# Editing a nanobody against a DNA-binding protein from Pseudomonadota

Target sequence: MNNANPITPIAVSVEESTRYSGHTRSATYEAIAKGELISFKSGKRRLILVKELEAWLNRLAKENAR

Starting nanobody, numbered sequentially along the chain: QVQLVESGGGSVQAGGSLRLSCAASGYTDNILVIAWFRQAPGKGDERVAVIWIRTGYINYADSVKGRFTISQDNAKNTVYLQMNSLKPEDTALYYCASLTQVSDYVLEENWGQGTQVTVSS

Folding the sequences together gives this model.
Amino acid sequence: MNNANPITPIAVSVEESTRYSGHTRSATYEAIAKGELISFKSGKRRLILVKELEAWLNRLAKENAR
Amino acid sequence: QVQLVESGGGSVQAGGSLRLSCAASGYTDNILVIAWFRQAPGKGDERVAVIWIRTGYINYADSVKGRFTISQDNAKNTVYLQMNSLKPEDTALYYCASLTQVSDYVLEENWGQGTQVTVSS
């Protein structure tokens, strides 16, 4: 049996992300629509890789720091 | 496994201050974010503040912005919530939660038991 090393990225739904990002569902979807927050579809669900969530928040932190 | 222990709650008059601590132990190197939540009787959770440990990103609920400050002490694996200008509506059980990467495939959410904050008029 051929087992490739799976890369199963840790991902959260848009709703789950709001608990820890501090942004609303609306703000999150807006960032996705603007291409500022990378997301993907898994079936009918929209998911955000945790690494992409962290990167987005880091960019916002740099912008607010001037 | 991450364990979280809150401390610093108590009773205070309106206008007063308290400082809460959230001490983490266990797999603390893999903690991604620590957040403070509060729950008043008969209400759902309110996210009060978050801090992303590696990047330092911080966010506050509008209801506490300007009054509360979240911070971390990396050497002690502890996150603090400095609460100033307290109001009776800040009365709640305050607890911290973490998201921790426990493997390549698994996030784990952990909660402390909480510390009571009571603000009297």
């Amino acid at each position: 049996m051929n087992n490739a090393n799976p890369i199963t990225p840790i991902a959260v739904s848009v709703e789950e992300s709001t608990r820890y990002s501090g942004h609303t569902r609306s703000a999150t979807y807006e960032a996705i629509a603007k291409g500022e927050l990378i997301s993907f579809k898994s079936g009918k669900r929209r998911l955000i890789l945790v690494k992409e969530l962290e990167a987005w928040l880091n960019r916002l932190a740099k912008e607010n720091a001037r | 496994q991450v364990q979280l222990v809150e401390s610093g709650g108590g009773s205070v008059q309106a206008g007063g201050s308290l400082r809460l601590s959230c001490a983490a132990s266990g797999y603390t190197d893999n903690i991604l974010v620590i957040a403070w939540f509060r729950q008043a009787p008969g209400k759902g959770d309110e996210r009060v503040a978050v801090i992303w440990i590696r990047t330092g990103y911080i966010n506050y609920a509008d209801s506490v912005k300007g009054r509360f400050t979240i911070s971390q002490d990396n050497a002690k694996n502890t996150v603090y919530l400095q609460m100033n200008s307290l109001k009776p509506e800040d009365t709640a059980l305050y607890y911290c939660a973490s998201l921790t990467q426990v493997s390549d495939y698994v996030l784990e959410e952990n909660w402390g038991q909480g510390t009571q904050v009571t603000v009297s008029s």

All structures and binding effects here came from computation, not experiment.

## Design 1: L107F

The predicted effect of L107F, in CDR3, was negative. Neither this design nor the parent sequence, here the starting nanobody, could be placed reliably on the target, so no contact explained the result.

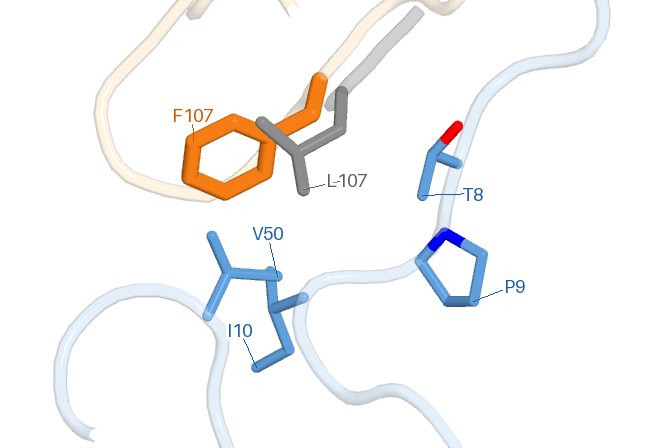
L107F near target Thr8, Pro9, Ile10 and Val50, with the old binder overlaid on the new pose (old side chain gray, new orange, target blue). Each close-up shows one of several predicted models, with close polar atoms joined by dashes; the text counts only contacts that most of the models share.

## Design 2: Y57N

With Y57N in CDR2, the nanobody was predicted to bind more weakly. A small amide replaced an aromatic ring, but the binding geometry remained uncertain.

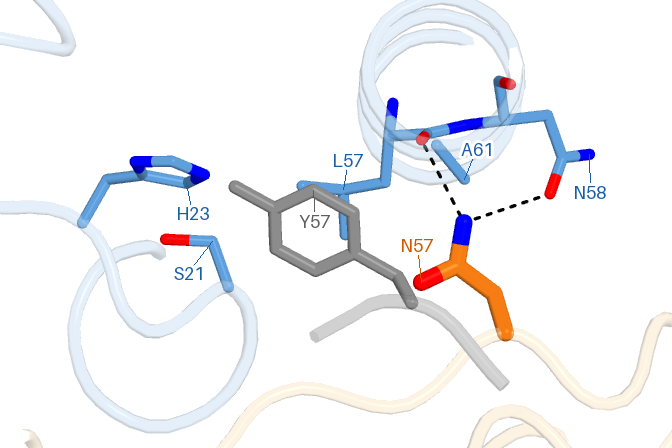
Y57N with target Ser21, His23, Leu57, Asn58 and Ala61.

## Design 3: V50D

V50D, also in CDR2, was computed to be unfavorable. Burying a charge in place of valine is generally costly, though no dependable structure showed whether that happened here.

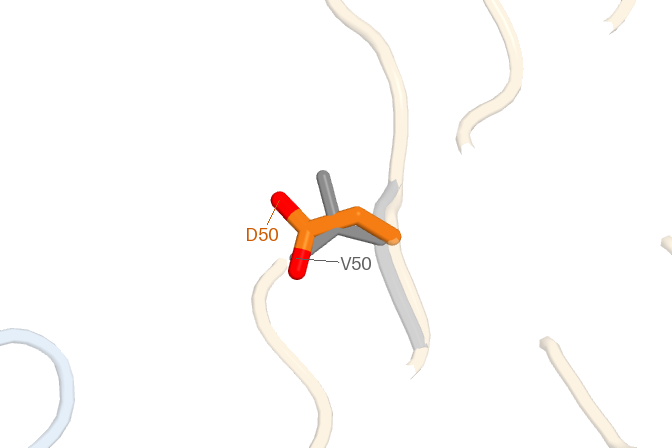
V50D, with the old binder overlaid on the new pose and no target residue close enough to draw.

## Design 4: Y57R and D104Y

Together, Y57R and the CDR3 edit D104Y were predicted to be deleterious. The pair made the binder more positive, but its placement stayed unresolved, and neither edit could be blamed individually.

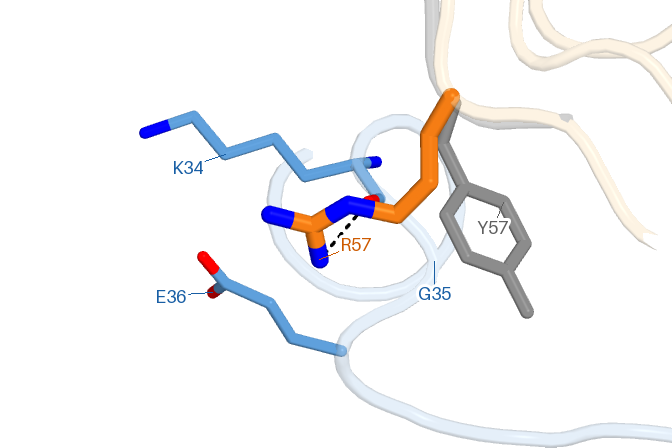
Y57R near target Lys34, Gly35 and Glu36, with the old binder overlaid on the new pose.

## Design 5: A35V and R54G

A35V in CDR1 with R54G in CDR2 was predicted to be neutral. Again there was no trustworthy interface to interpret, and the parent sequence was kept.

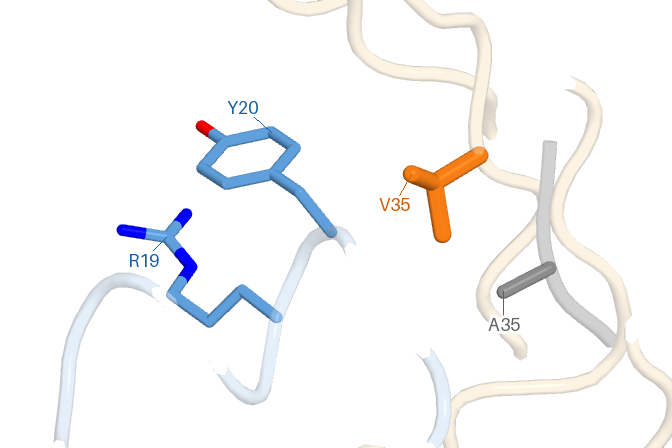
A35V with target Arg19 and Tyr20.

## Design 6: Y57T

Y57T had a negative predicted effect. Like asparagine, threonine was a poorer choice than tyrosine, for reasons the uncertain models could not show.

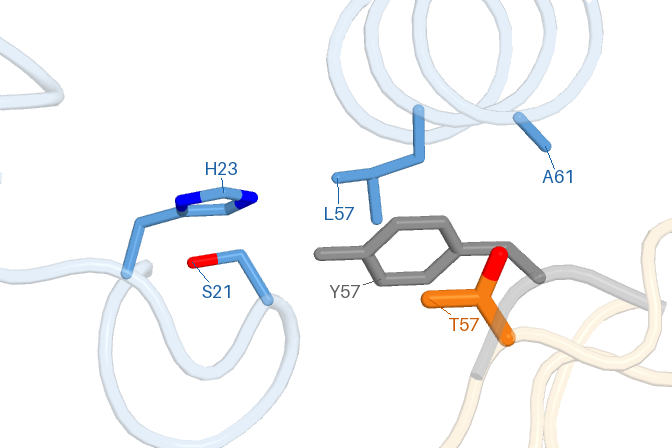
Y57T with target Ser21, His23, Leu57 and Ala61.

## Design 7: D104A and E109R

With D104A and E109R in CDR3, the nanobody was predicted to bind far more tightly, and this design became the parent sequence. A well-defined complex appeared. Binder Arg109 lay against target Glu16 and formed a salt bridge with it, while binder Ala104 only grazed target Ile10. Replacing a like charge with an opposite one plausibly helped, although this design could not separate the edits.

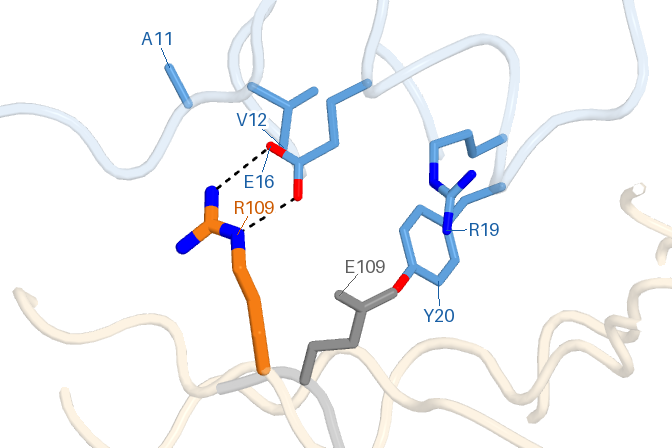
E109R with target Ala11, Val12, Glu16, Arg19 and Tyr20.

## Design 8: S103V

S103V in CDR3 was computed to be unfavorable. Binder Ser103 had brushed target Ile10, whereas valine made no consistent contact. Elsewhere, framework Asp45 lost its salt bridge to target Arg19, so the cost may have been indirect.

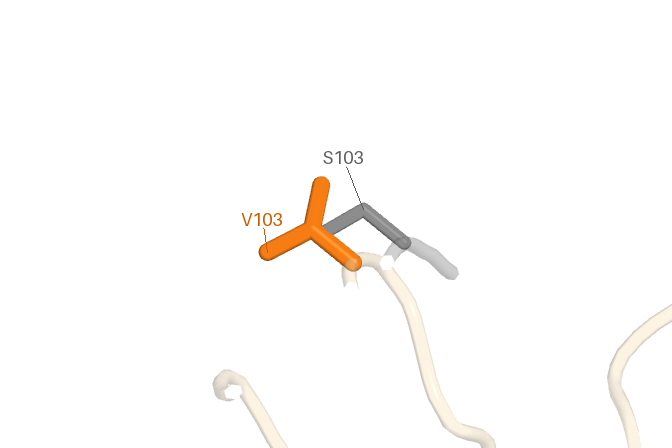
S103V, with no target residue close enough to draw.

## Design 9: A35S and R54Q

The predicted effect of A35S with R54Q was strongly negative, and the complex was no longer reliably modelled. Binder Ala35 had rested against target Tyr20, and binder Arg54 had lightly touched target Glu54. Adding a hydroxyl beside the ring or removing a charge near the glutamate could each have hurt.

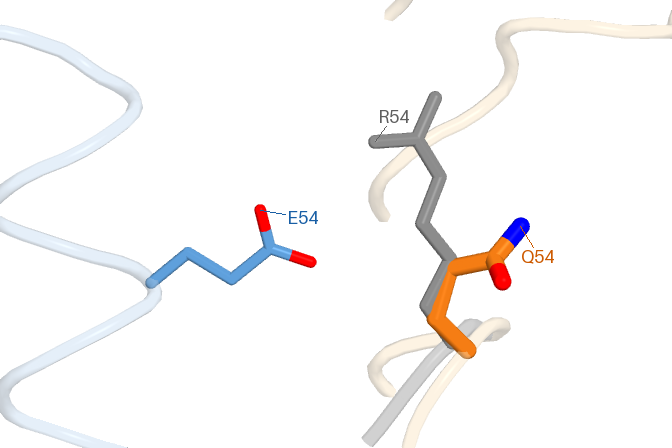
R54Q near target Glu54, with the variant overlaid on the earlier design's pose.

## Design 10: L32Y and S103Y

L32Y in CDR1 with S103Y was predicted to be beneficial, and both edits entered the parent sequence. Binder Leu32 had only skimmed target Val50 and Glu54. The larger tyrosine packed against both and against Lys51, and binder Trp52 gained packing with target Tyr20. Binder Tyr103 made no lasting contact, which pointed to Tyr32 as the likelier contributor.

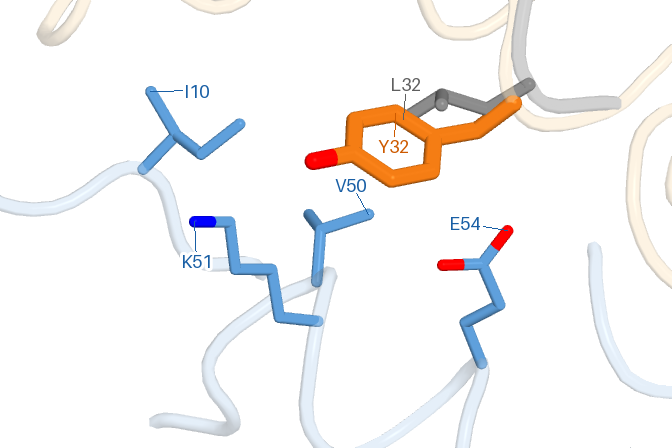
L32Y with target Ile10, Val50, Lys51 and Glu54.

## Design 11: Y32L and T55I

Reverting with Y32L while adding T55I in CDR2 left predicted binding about the same, so the parent sequence stayed. Leucine again made only glancing contact with target Val50 and Glu54, and binder Trp52 lost its packing against target Tyr20 and Val50. Binder Ile55, however, added target Leu57 to the Glu54 and Asn58 that threonine had contacted. A loss and a gain may have cancelled.

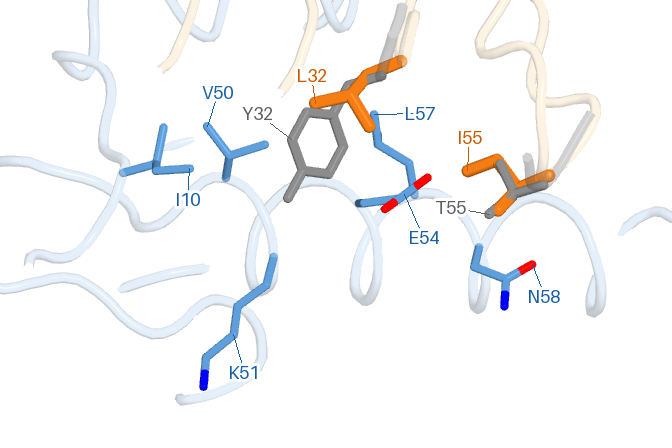
T55I and Y32L with target Ile10, Val50, Lys51, Glu54, Leu57 and Asn58.

## Design 12: A35V

Alone, A35V was computed to be neutral and was not kept. Valine sat against target Tyr20 as alanine had, while binder Arg109 lost its packing with target Glu16. Either small nonpolar side chain seemed acceptable at position 35.

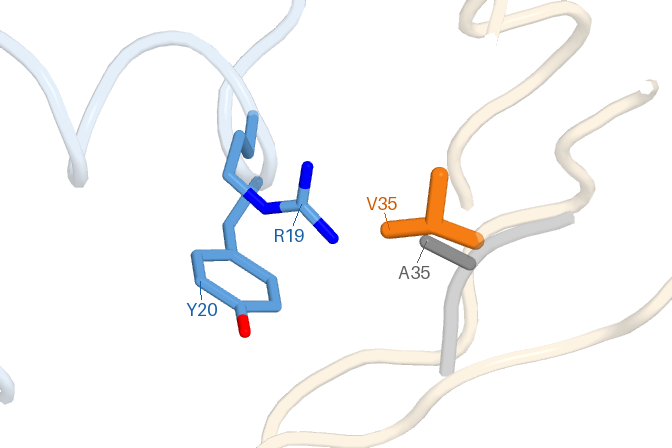
A35V with target Arg19 and Tyr20.

## Design 13: A104D

The reversion A104D had essentially no predicted effect, and alanine was retained. Both side chains made only marginal contact with target Ile10. Tolerance of the original aspartate suggested that E109R had supplied most of the gain in design 7.

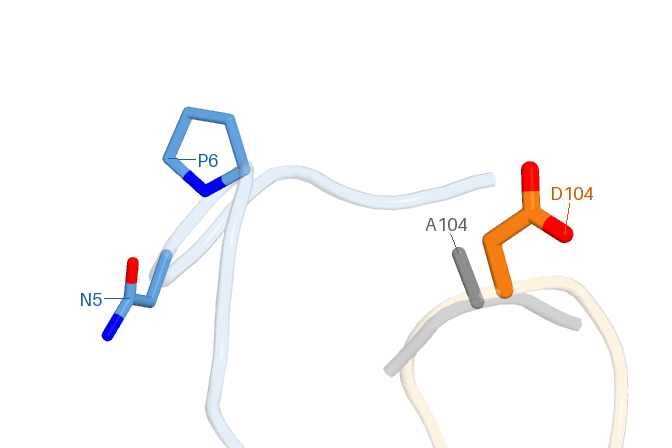
A104D with target Asn5 and Pro6.

## Design 14: T55I

T55I on its own was predicted to tighten binding and joined the parent sequence. Isoleucine kept threonine's contacts with target Glu54 and Asn58 and also reached Leu57, probably covering more nonpolar surface on that helix. This design differed from design 11 only by having Tyr32, which supported a contribution from that ring too.

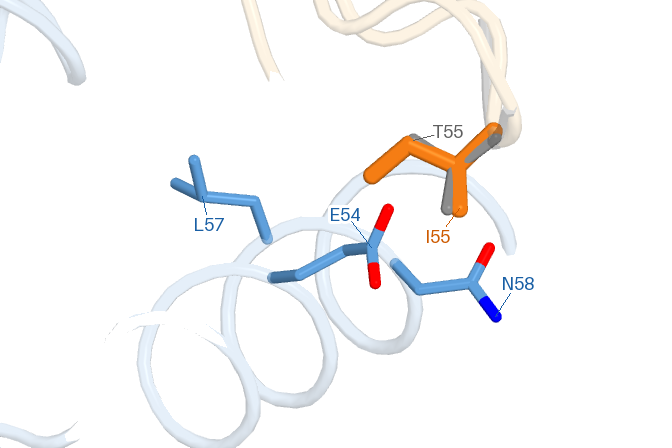
T55I with target Glu54, Leu57 and Asn58.

## Design 15: L99S

L99S in CDR3 was predicted to be severely deleterious. Binder Leu99 had been nestled against target Tyr20, and with serine the complex lost its defined geometry. The short polar side chain presumably could not replace leucine's hydrophobic contact with the ring.

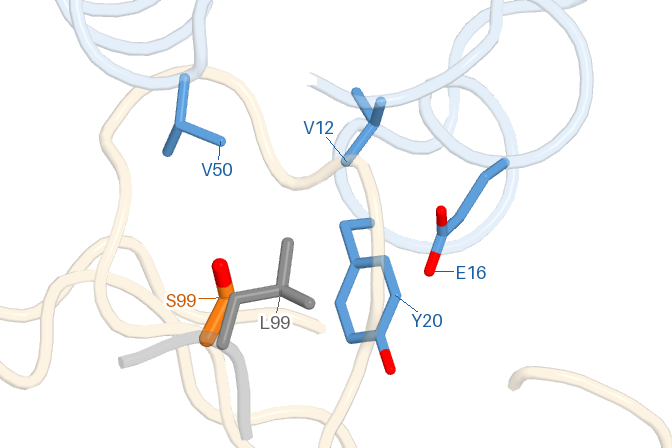
L99S near target Val12, Glu16, Tyr20 and Val50, with the variant overlaid on the earlier design's pose.

## Design 16: Y57R and A104F

With Y57R and A104F, the nanobody was predicted to bind much more weakly, and its placement became uncertain. Binder Tyr57 had hydrogen-bonded to target His23 and the Ser21 backbone while packing against target Ser21, Leu57 and Ala61. Flexible, charged arginine was probably a poor substitute. Binder Ala104 had scarcely met target Ile10, but harm from the bulky phenylalanine could not be excluded.

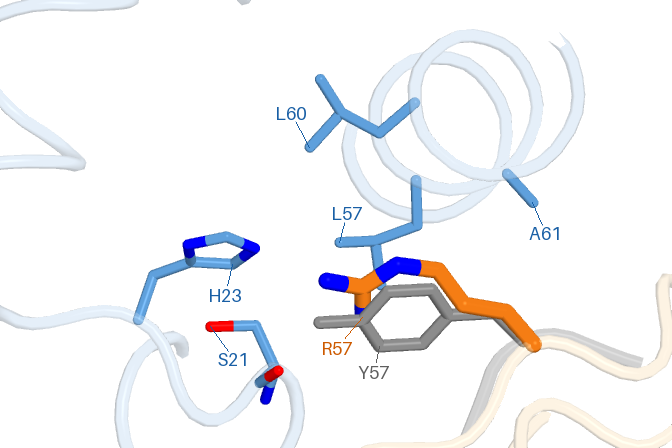
Y57R near target Ser21, His23, Leu57, Leu60 and Ala61, with the variant overlaid on the earlier design's pose.

## Design 17: Y57V and L107F

Y57V with L107F was computed to be highly unfavorable. Binder Val57 lacked tyrosine's hydrogen bonds and only brushed target Leu57 and Ala61. Binder Leu107 had spanned target Ile10 and Val50, whereas phenylalanine kept only Val50. Binder Arg47 also lost its packing with target Gly22, as did binder Gln101 with target Ile10. New hydrogen bonds from binder Asn59 to the backbone of target Tyr20 and Ser21 apparently did not compensate. Either edit, or both, could have been responsible.

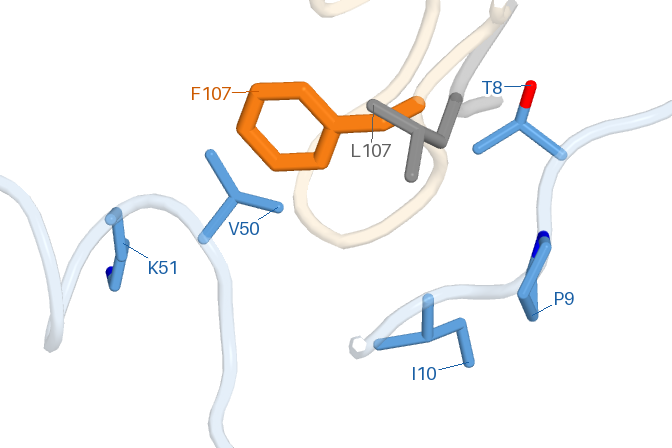
L107F near target Thr8, Pro9, Ile10, Val50 and Lys51, with the old binder overlaid on the new pose.

## The final design

Design 14 was the best overall, carrying L32Y, T55I, S103Y, D104A and E109R. It had a confidently modelled interface and was predicted to bind far more tightly than the starting nanobody.

Final sequence: QVQLVESGGGSVQAGGSLRLSCAASGYTDNIYVIAWFRQAPGKGDERVAVIWIRIGYINYADSVKGRFTISQDNAKNTVYLQMNSLKPEDTALYYCASLTQVYAYVLERNWGQGTQVTVSS

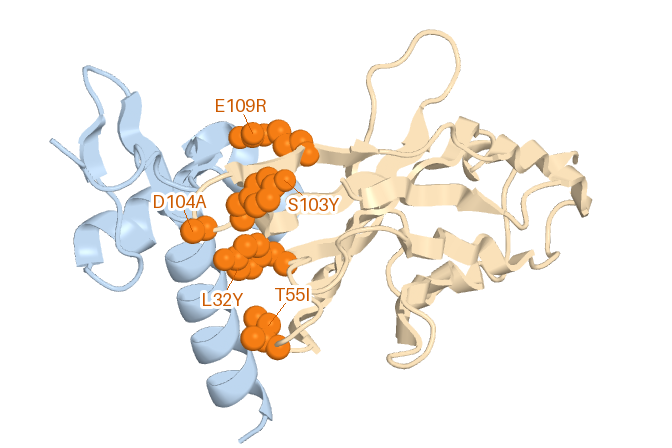
The final complex, with the target pale blue, the binder pale orange and side chains that differ from the start as orange spheres.

## What this target wanted from a binder

The predictions favored a nonpolar surround for target Tyr20, supplied by binder Val33, Ala35, Val50, Trp52 and Leu99, with Trp52 also hydrogen-bonding to its backbone. Along the target helix from Val50 to Ala61, they favored broad packing from binder Tyr32, Trp52 and Ile55. Binder Tyr57 combined packing there with hydrogen bonds to target Ser21 and His23, while binder Leu107 bridged target Ile10 and Val50.

Complementary charges completed the modelled interface: binder Arg109 with target Glu16, binder Arg54 with target Glu54, and binder Asp45 with target Arg19. Binder position 104 accepted alanine or aspartate.

The predictions argued against polar replacements around target Tyr20, especially serine at binder position 99, and against valine at 103 or phenylalanine at 107. They also favored keeping binder Tyr57, since every design that replaced it fared worse.